# A nanobody against a PadR family regulator, swap by swap

The surface this nanobody covered had two parts: a helix mixing charged and hydrophobic side chains, and neighbouring strands rich in arginine. It belonged to a PadR family transcriptional regulator from Micromonosporaceae.

Target sequence: MARVTSRRALTEHEYLILASMLTEPLHGYGIIQQVRALSDGVISLSPGTLYKALDRMLDDGWIQISSEEIVSGRLRRNYRLTATGKAVFAAEAQRRSTMEKAVRRIARRPALGESL

Starting nanobody: QVQLQESGGGLVQAGGSLRLSCAASGRPISRYSVGWFRQAPGKEREFVAAIERVDGSTKYVDSVKGRFTISRDNSKNTVYLEMNSLKPEDTAVYYCGARFADVYDESSSDWYSYWGQGTQVTVSS

Structure prediction before any mutation:
Amino acid sequence: MARVTSRRALTEHEYLILASMLTEPLHGYGIIQQVRALSDGVISLSPGTLYKALDRMLDDGWIQISSEEIVSGRLRRNYRLTATGKAVFAAEAQRRSTMEKAVRRIARRPALGESL
Amino acid sequence: QVQLQESGGGLVQAGGSLRLSCAASGRPISRYSVGWFRQAPGKEREFVAAIERVDGSTKYVDSVKGRFTISRDNSKNTVYLEMNSLKPEDTAVYYCGARFADVYDESSSDWYSYWGQGTQVTVSS
Repeated sequence: MARVTSRRALTEHEYLILASMLTEPLHGYGIIQQVRALSDGVISLSPGTLYKALDRMLDDGWIQISSEEIVSGRLRRNYRLTATGKAVFAAEAQRRSTMEKAVRRIARRPALGESL
Repeated sequence: QVQLQESGGGLVQAGGSLRLSCAASGRPISRYSVGWFRQAPGKEREFVAAIERVDGSTKYVDSVKGRFTISRDNSKNTVYLEMNSLKPEDTAVYYCGARFADVYDESSSDWYSYWGQGTQVTVSS
């Protein structure tokens, strides 16, 4: 049974972090790189901001740890979307698509001066 | 979310001692590695000390080695910074920070996700 997510809009960081893992699991630096790439360089995550979001997303069940490994004597985790995380992303993507369509309709309206 | 609250700051004469506390609520402090940073007026926040959650290992900035000790008491949900032989240049607002994942550079504030409000330490000459 698909879980119905909250109607709260995701932050830009939350949206891009979820998007970064749509195709494969990533470790933290991989997520930072994908967020930068997906935003065409406009958005850069600090590590602190990223790991705060991941900490919460783990608690909310949006992501899970898919693997752990030792790199240079330190634990490195790979993260993946859960079914809940995918559903949260899809709902937000639809909300943004609907909003974009509405904005485009307004932008195509004739300028007010044409009626004169 | 974890909330952090520093305490134990104050005014002390040079050569004196203080113990700072970083009390956590909302989540266990054992979930995080913890660092102490300090910021003097007009300066950037600088690293003081860190303690790792996995193995309890510690790191200190050179200027405080032998004088400051970081420790963790998970049963009290608190991390401490014992400060001895205080000097006027130790005067700053002291912040504790928590980081969820293991990091490549525990001395960089960029890796810390949660911060307390700070506690003032003033060392008079």

All structures and binding outcomes here were computed, and none was measured at the bench. Numbering runs sequentially along each chain rather than following an antibody scheme.

At the start, the binder's CDR1 loop met target D55 and D59, while CDR3 lay along the helix from P47 to L58. Each variant was made from the working design, the best up to that point, and compared with it.

## V to Y at position 103, Y to F at position 104

It seemed from the prediction that this CDR3 variant bound more strongly than the starting design. Binder V103 had grazed target R74, and the tyrosine brushed Y29 and L75 instead. Neither ring at 104 held a lasting contact. These light touches did not explain the gain or single out either swap. Both were carried forward.

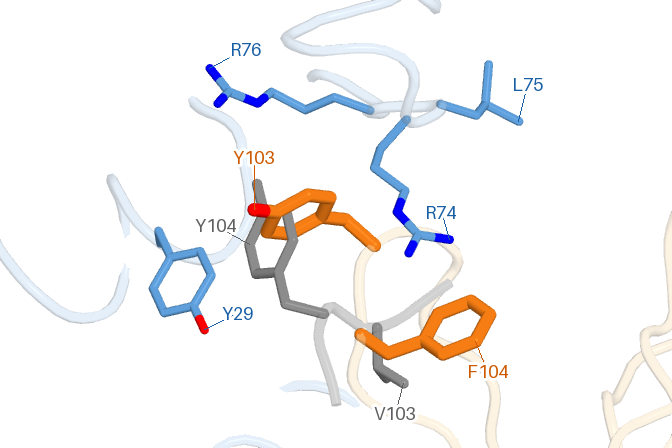
The swaps at 103 and 104 near target Y29, R74 and L75, with old side chains gray, new ones orange and target residues blue. Dashes in these pictures mark polar contacts in a single prediction; only those that persist from model to model count as bonds in the text.

## D to I at position 102

With isoleucine at this CDR3 position, predicted affinity worsened. The aspartate had rested against target R77. In a different pose, the isoleucine lay among target Y51, L54, D55, L58 and Y79, with a backbone hydrogen bond to D55. The greasy side chain found hydrophobic company, but apparently at the expense of a better overall fit.

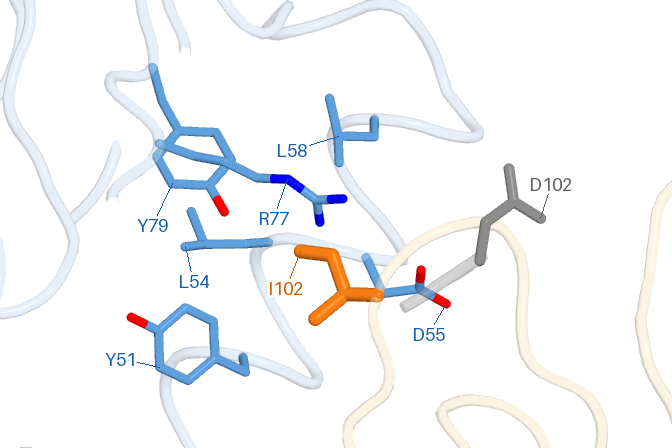
D to I at position 102 near target Y51, D55, L58 and R77, with the old binder laid onto the new pose.

## R to T at position 27, S to T at position 113

What this pair produced was far weaker predicted binding. In CDR1, R27 had formed salt bridges with target D55 and D59. In CDR3, S113 had sat against target K52 and hydrogen-bonded to the backbone of G48 and K52. The variant could not be placed reliably. Threonine's extra methyl may have crowded the helix, though the swaps were not separated.

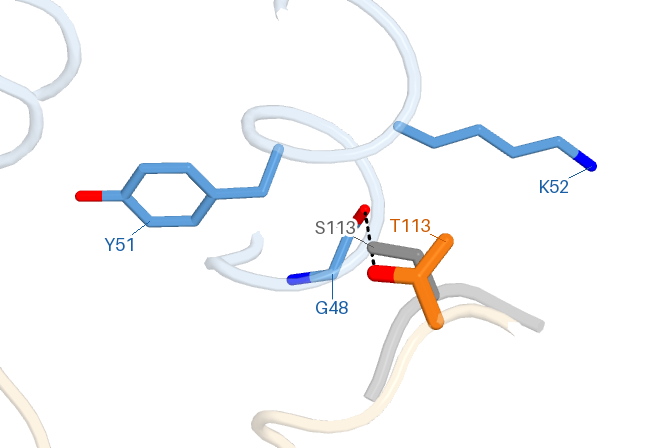
S to T at position 113 beside target G48, Y51 and K52.

## A to V at position 101, S to D at position 113

The modelled interface after these CDR3 swaps was plausibly much less stable. Binder A101 had lain against target Y51 and S113 against the helix backbone, and no dependable pose emerged without them. Valine added bulk, while aspartate cannot donate a hydrogen bond as serine does. Either could have been responsible.

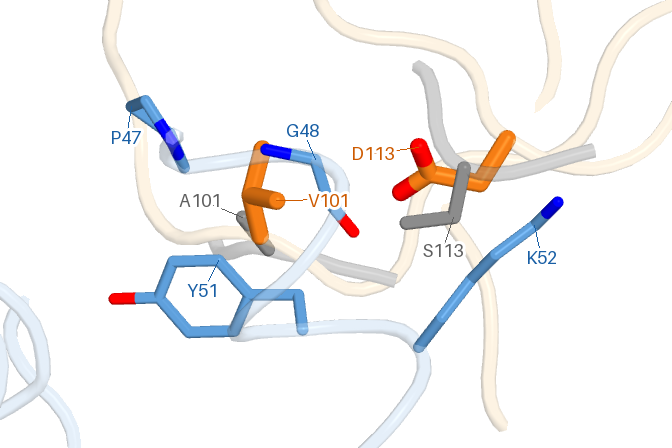
The swaps at 101 and 113 near target G48, Y51 and K52.

## F to R at position 100

Against the working design, this CDR3 variant was predicted to bind far more weakly. The phenylalanine had covered target Y51, D55 and L58. Arginine made a salt bridge with D55 but came close to the like charge of target R77. Binder W111 also lost target Y51, although S113 settled against G48. An ion pair seemed a poor substitute for a ring on this partly hydrophobic patch.

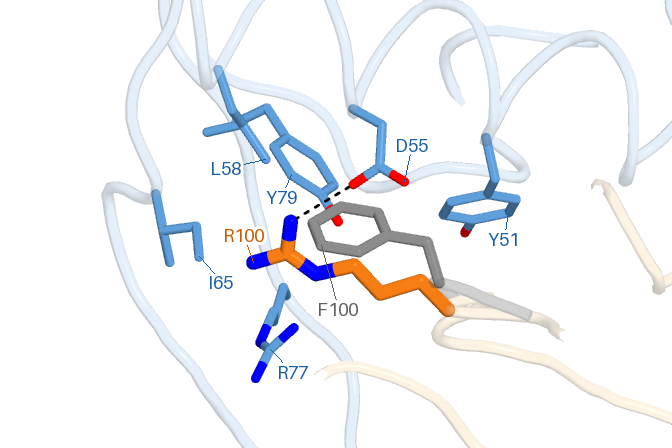
F to R at position 100 among target Y51, D55, L58 and R77.

## R to G at position 27

What this CDR1 swap did to predicted binding was leave it about as it was. Glycine gave up the salt bridges to target D55 and D59 and replaced them with nothing. Perhaps binder R31, which reached the same aspartates, was enough. This cast more suspicion on position 113 in the earlier double threonine variant. The working design kept R27.

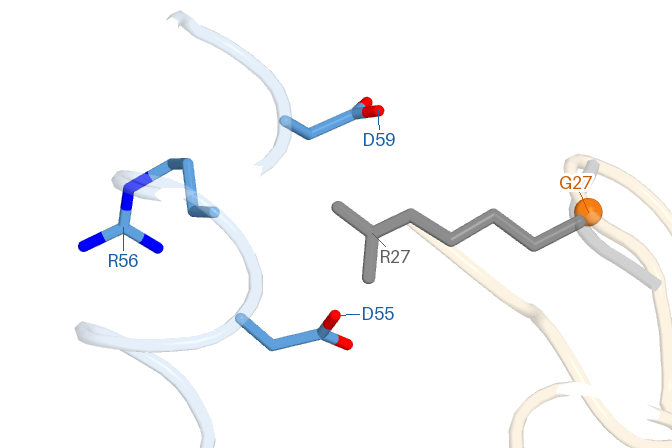
R to G at position 27 near target D55 and D59.

## Y to E at position 103, Y to Q at position 114

This CDR3 variant seemed, in the model, to bind far less strongly. Where Y103 had only brushed the target, glutamate lay against H27 and hydrogen-bonded to Y51 and the backbone of G28 and Y29. Binder Y114 had leaned on target K52 and hydrogen-bonded to D55, whereas glutamine merely grazed K52. Binder F100 gained target Y79, but S113 lost its hydrogen bonds to the helix. The new contacts apparently could not offset that loosened grip.

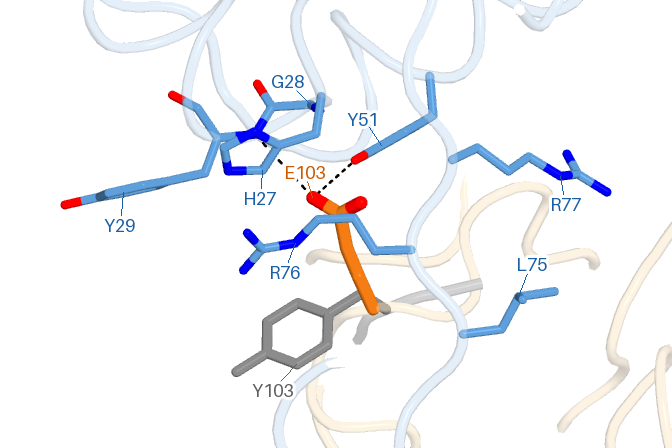
Y to E at position 103 near target H27, G28, Y29 and Y51.

## A to I at position 101

Predicted affinity fell sharply with this CDR3 swap. Isoleucine still touched target Y51, as alanine had, but binder D102 lost target R77 while F104 came to rest on Y29. The likely reading was that there was little room here, and a larger side chain displaced the loop.

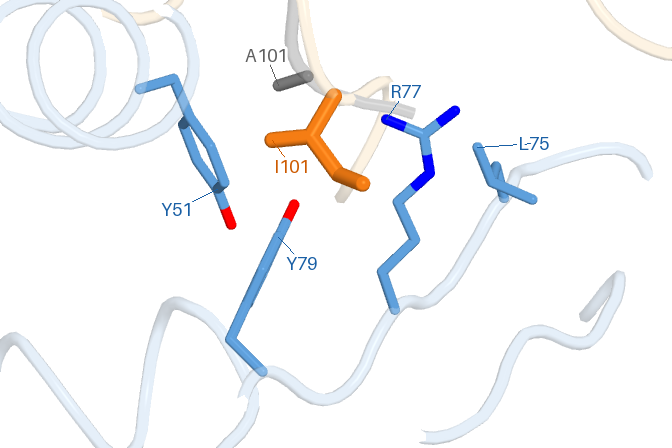
A to I at position 101 beside target Y51 and R77.

## R to F at position 31

The result of this CDR1 swap was much weaker computed binding. The arginine had formed salt bridges with target D55 and D59 and a hydrogen bond to the D55 backbone. Phenylalanine could offer the acids nothing comparable and only skimmed target R77. Unlike R27, this arginine appeared to matter.

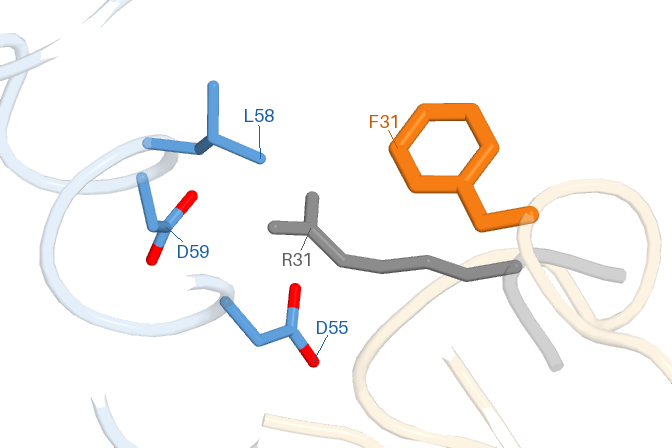
R to F at position 31 near target D55, L58 and D59.

## R to S at position 31, R to A at position 53

After these swaps, the predicted interface was plausibly less stable. Serine at 31 no longer reached the target's aspartates. Alanine at 53, in CDR2, removed a positive charge from beside target R77, and binder D102 gained a backbone hydrogen bond to target Y51. Given the previous variant, losing R31 was the likelier cause.

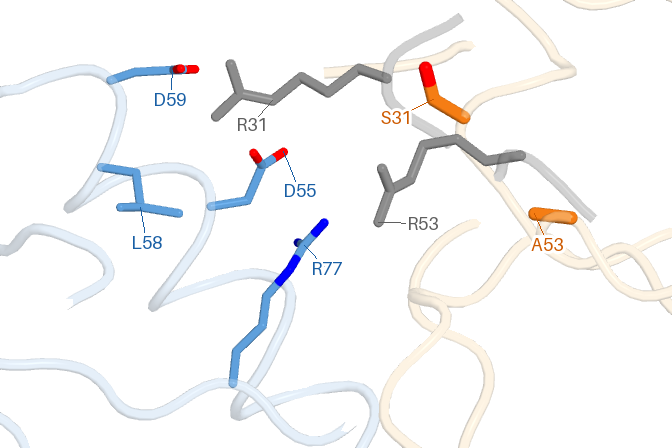
The swaps at 31 and 53 near target D55, D59 and R77.

## Y to N at position 32, F to Y at position 100

Set beside the working design, this variant was a far weaker binder in the prediction. Y32 in CDR1 had rested on target D55 and hydrogen-bonded to it, and F100 had covered the adjoining patch. No trustworthy pose was found. Asparagine may have been too short, or the added hydroxyl at 100 unwelcome near target L58.

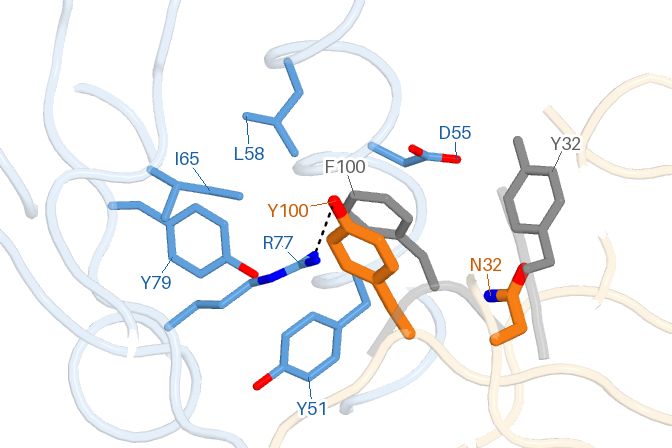
The swaps at 32 and 100 near target Y51, D55 and L58.

## D to T at position 102

The predicted effect of this CDR3 swap was to weaken binding. The pose changed, and threonine made a backbone hydrogen bond to target R77, where aspartate had rested against that residue. Since isoleucine had also moved the binder, aspartate probably helped set the loop's position, through its charge or its unbranched shape.

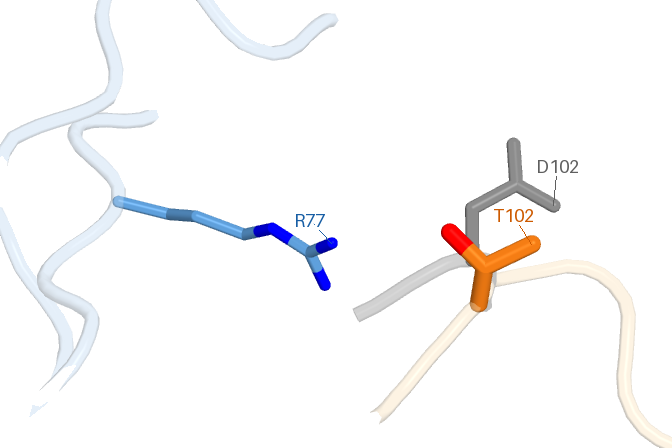
D to T at position 102 beside target R77, with the old binder laid onto the new pose.

## R to T at position 99

It seemed that this CDR3 variant bound more strongly than the working design in the prediction. Neither arginine nor threonine kept in touch with the target, so direct contacts did not explain it. A change in loop shape, or less positive charge facing arginine-rich strands, was conceivable. The swap joined the working design.

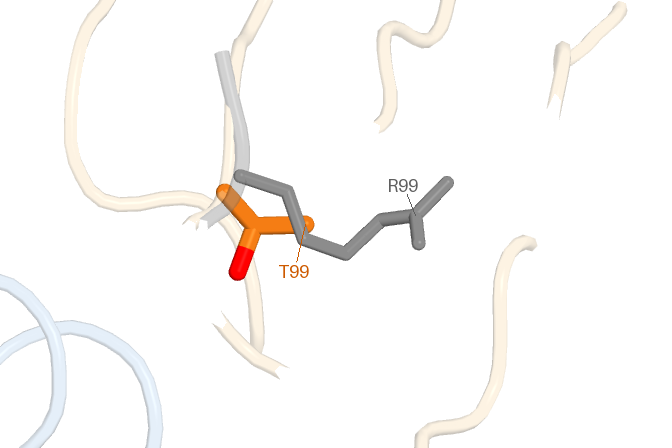
R to T at position 99, with no target residue close enough to be drawn.

## Y to R at position 32, Y to E at position 114

Computed affinity worsened greatly with these CDR1 and CDR3 swaps. Both binder tyrosines had hydrogen-bonded to target D55, and Y114 had also lain along K52. On paper, arginine suited D55 and glutamate suited K52, yet the variant had no reliable placement. Matching charges apparently could not stand in for the pair of rings.

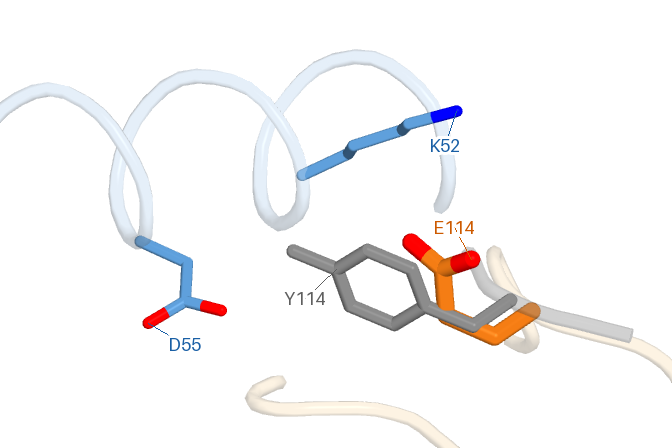
Y to E at position 114 beside target K52 and D55.

## R to S at position 53, S to G at position 109

What these swaps produced was essentially unaltered predicted binding. Serine at 53 removed the like charge near target R77, and CDR3 position 109 stayed clear of the target. Binder E52 gained a salt bridge with target R74, while binder D102 traded the salt bridge it now had with R77 for a hydrogen bond to Y51. These changes may have cancelled out. Neither swap was kept.

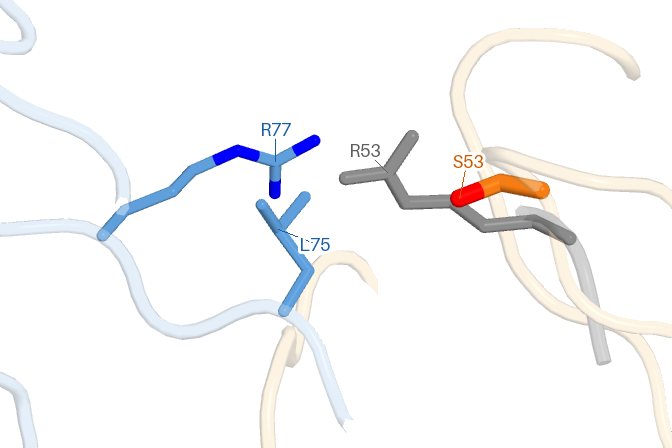
R to S at position 53 near target L75 and R77.

## A to D at position 101, S to K at position 113

The modelled interface was plausibly far less stable after these CDR3 swaps. Small residues that had fitted against target Y51, G48 and K52 became larger and charged, and no convincing pose remained. Crowding was a reasonable guess, as was repulsion between the new lysine and target K52.

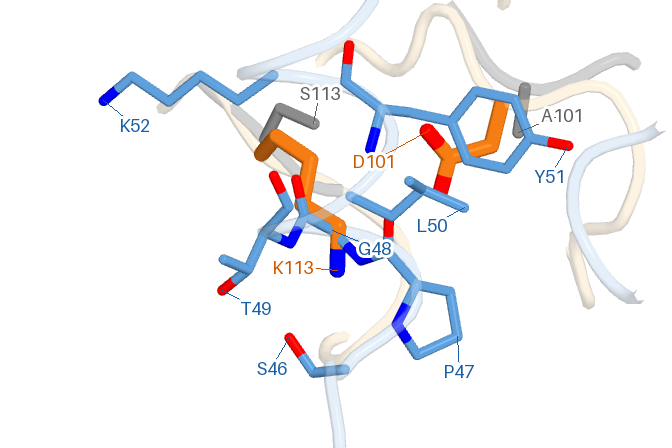
The swaps at 101 and 113 near target G48, Y51 and K52, with the variant laid onto the earlier design's pose.

## E to G at position 52, Y to V at position 103

This variant and the working design were predicted to bind about equally. CDR2 position 52 had no persistent target contact before or after. Binder Y103 by now rested on target R74, and valine touched both R74 and R76. The tyrosine therefore looked dispensable in this setting, but the working design stayed unchanged.

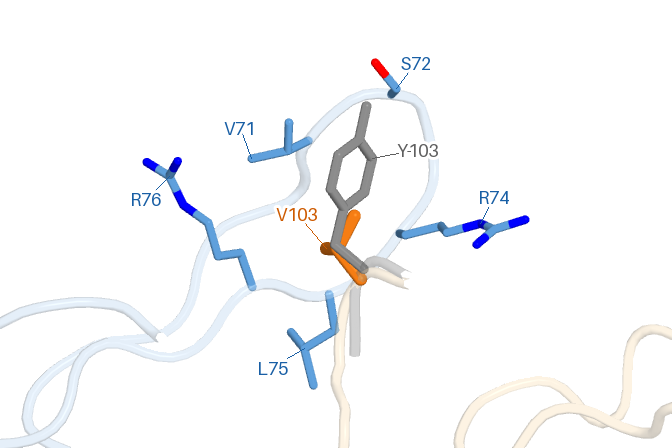
Y to V at position 103 beside target R74 and R76.

## E to G at position 106

This CDR3 swap left predicted binding much as it was. The glutamate's salt bridge with target R74 disappeared, and glycine made no contact of its own. Ion pairs exposed to water often contribute little, which may have applied here. The swap was not adopted.

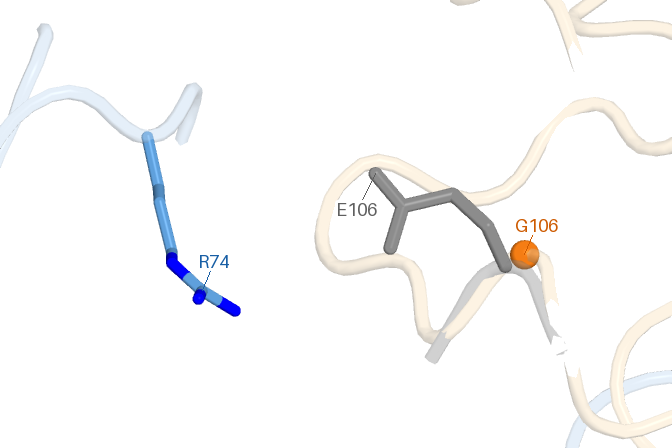
E to G at position 106 near target R74.

## The final design and what the target wants

The best design combined R to T at position 99, V to Y at position 103 and Y to F at position 104. It was predicted to bind better than the start, with moderate confidence in the interface.

Final nanobody: QVQLQESGGGLVQAGGSLRLSCAASGRPISRYSVGWFRQAPGKEREFVAAIERVDGSTKYVDSVKGRFTISRDNSKNTVYLEMNSLKPEDTAVYYCGATFADYFDESSSDWYSYWGQGTQVTVSS

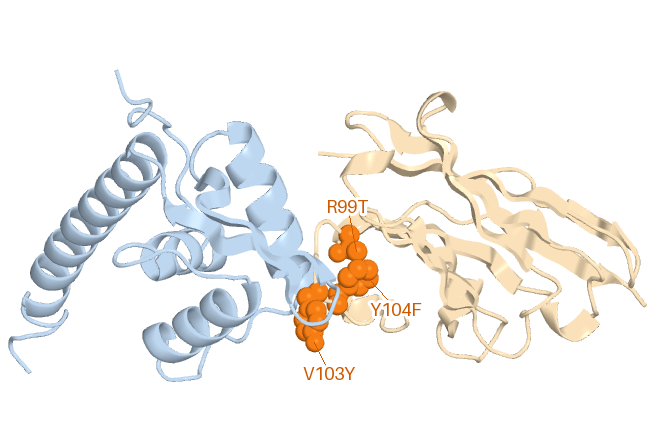
The whole final complex, with the target pale blue, the binder pale orange and the side chains that differ from the start as orange spheres.

The predictions favored a close fit to the target's helix. On the binder, that meant arginine at 31 for target D55 and D59, phenylalanine at 100 over Y51 and L58, a small alanine at 101 against Y51, and aspartate at 102 beside R77. They also favored keeping serine at 113 against the helix backbone and tyrosines at 32 and 114 around D55, although these were only changed alongside other swaps. Binder D110 and W111 touched the helix too, but were never varied.

The changes to avoid were bulk at 101, a positive charge at 100, loss of arginine at 31 and probably anything larger at 113. The salt bridges from 27 and 106 looked optional, and 52, 53, 103 and 109 tolerated some change. Threonine was favored over arginine at 99, a position that never held a contact with the target.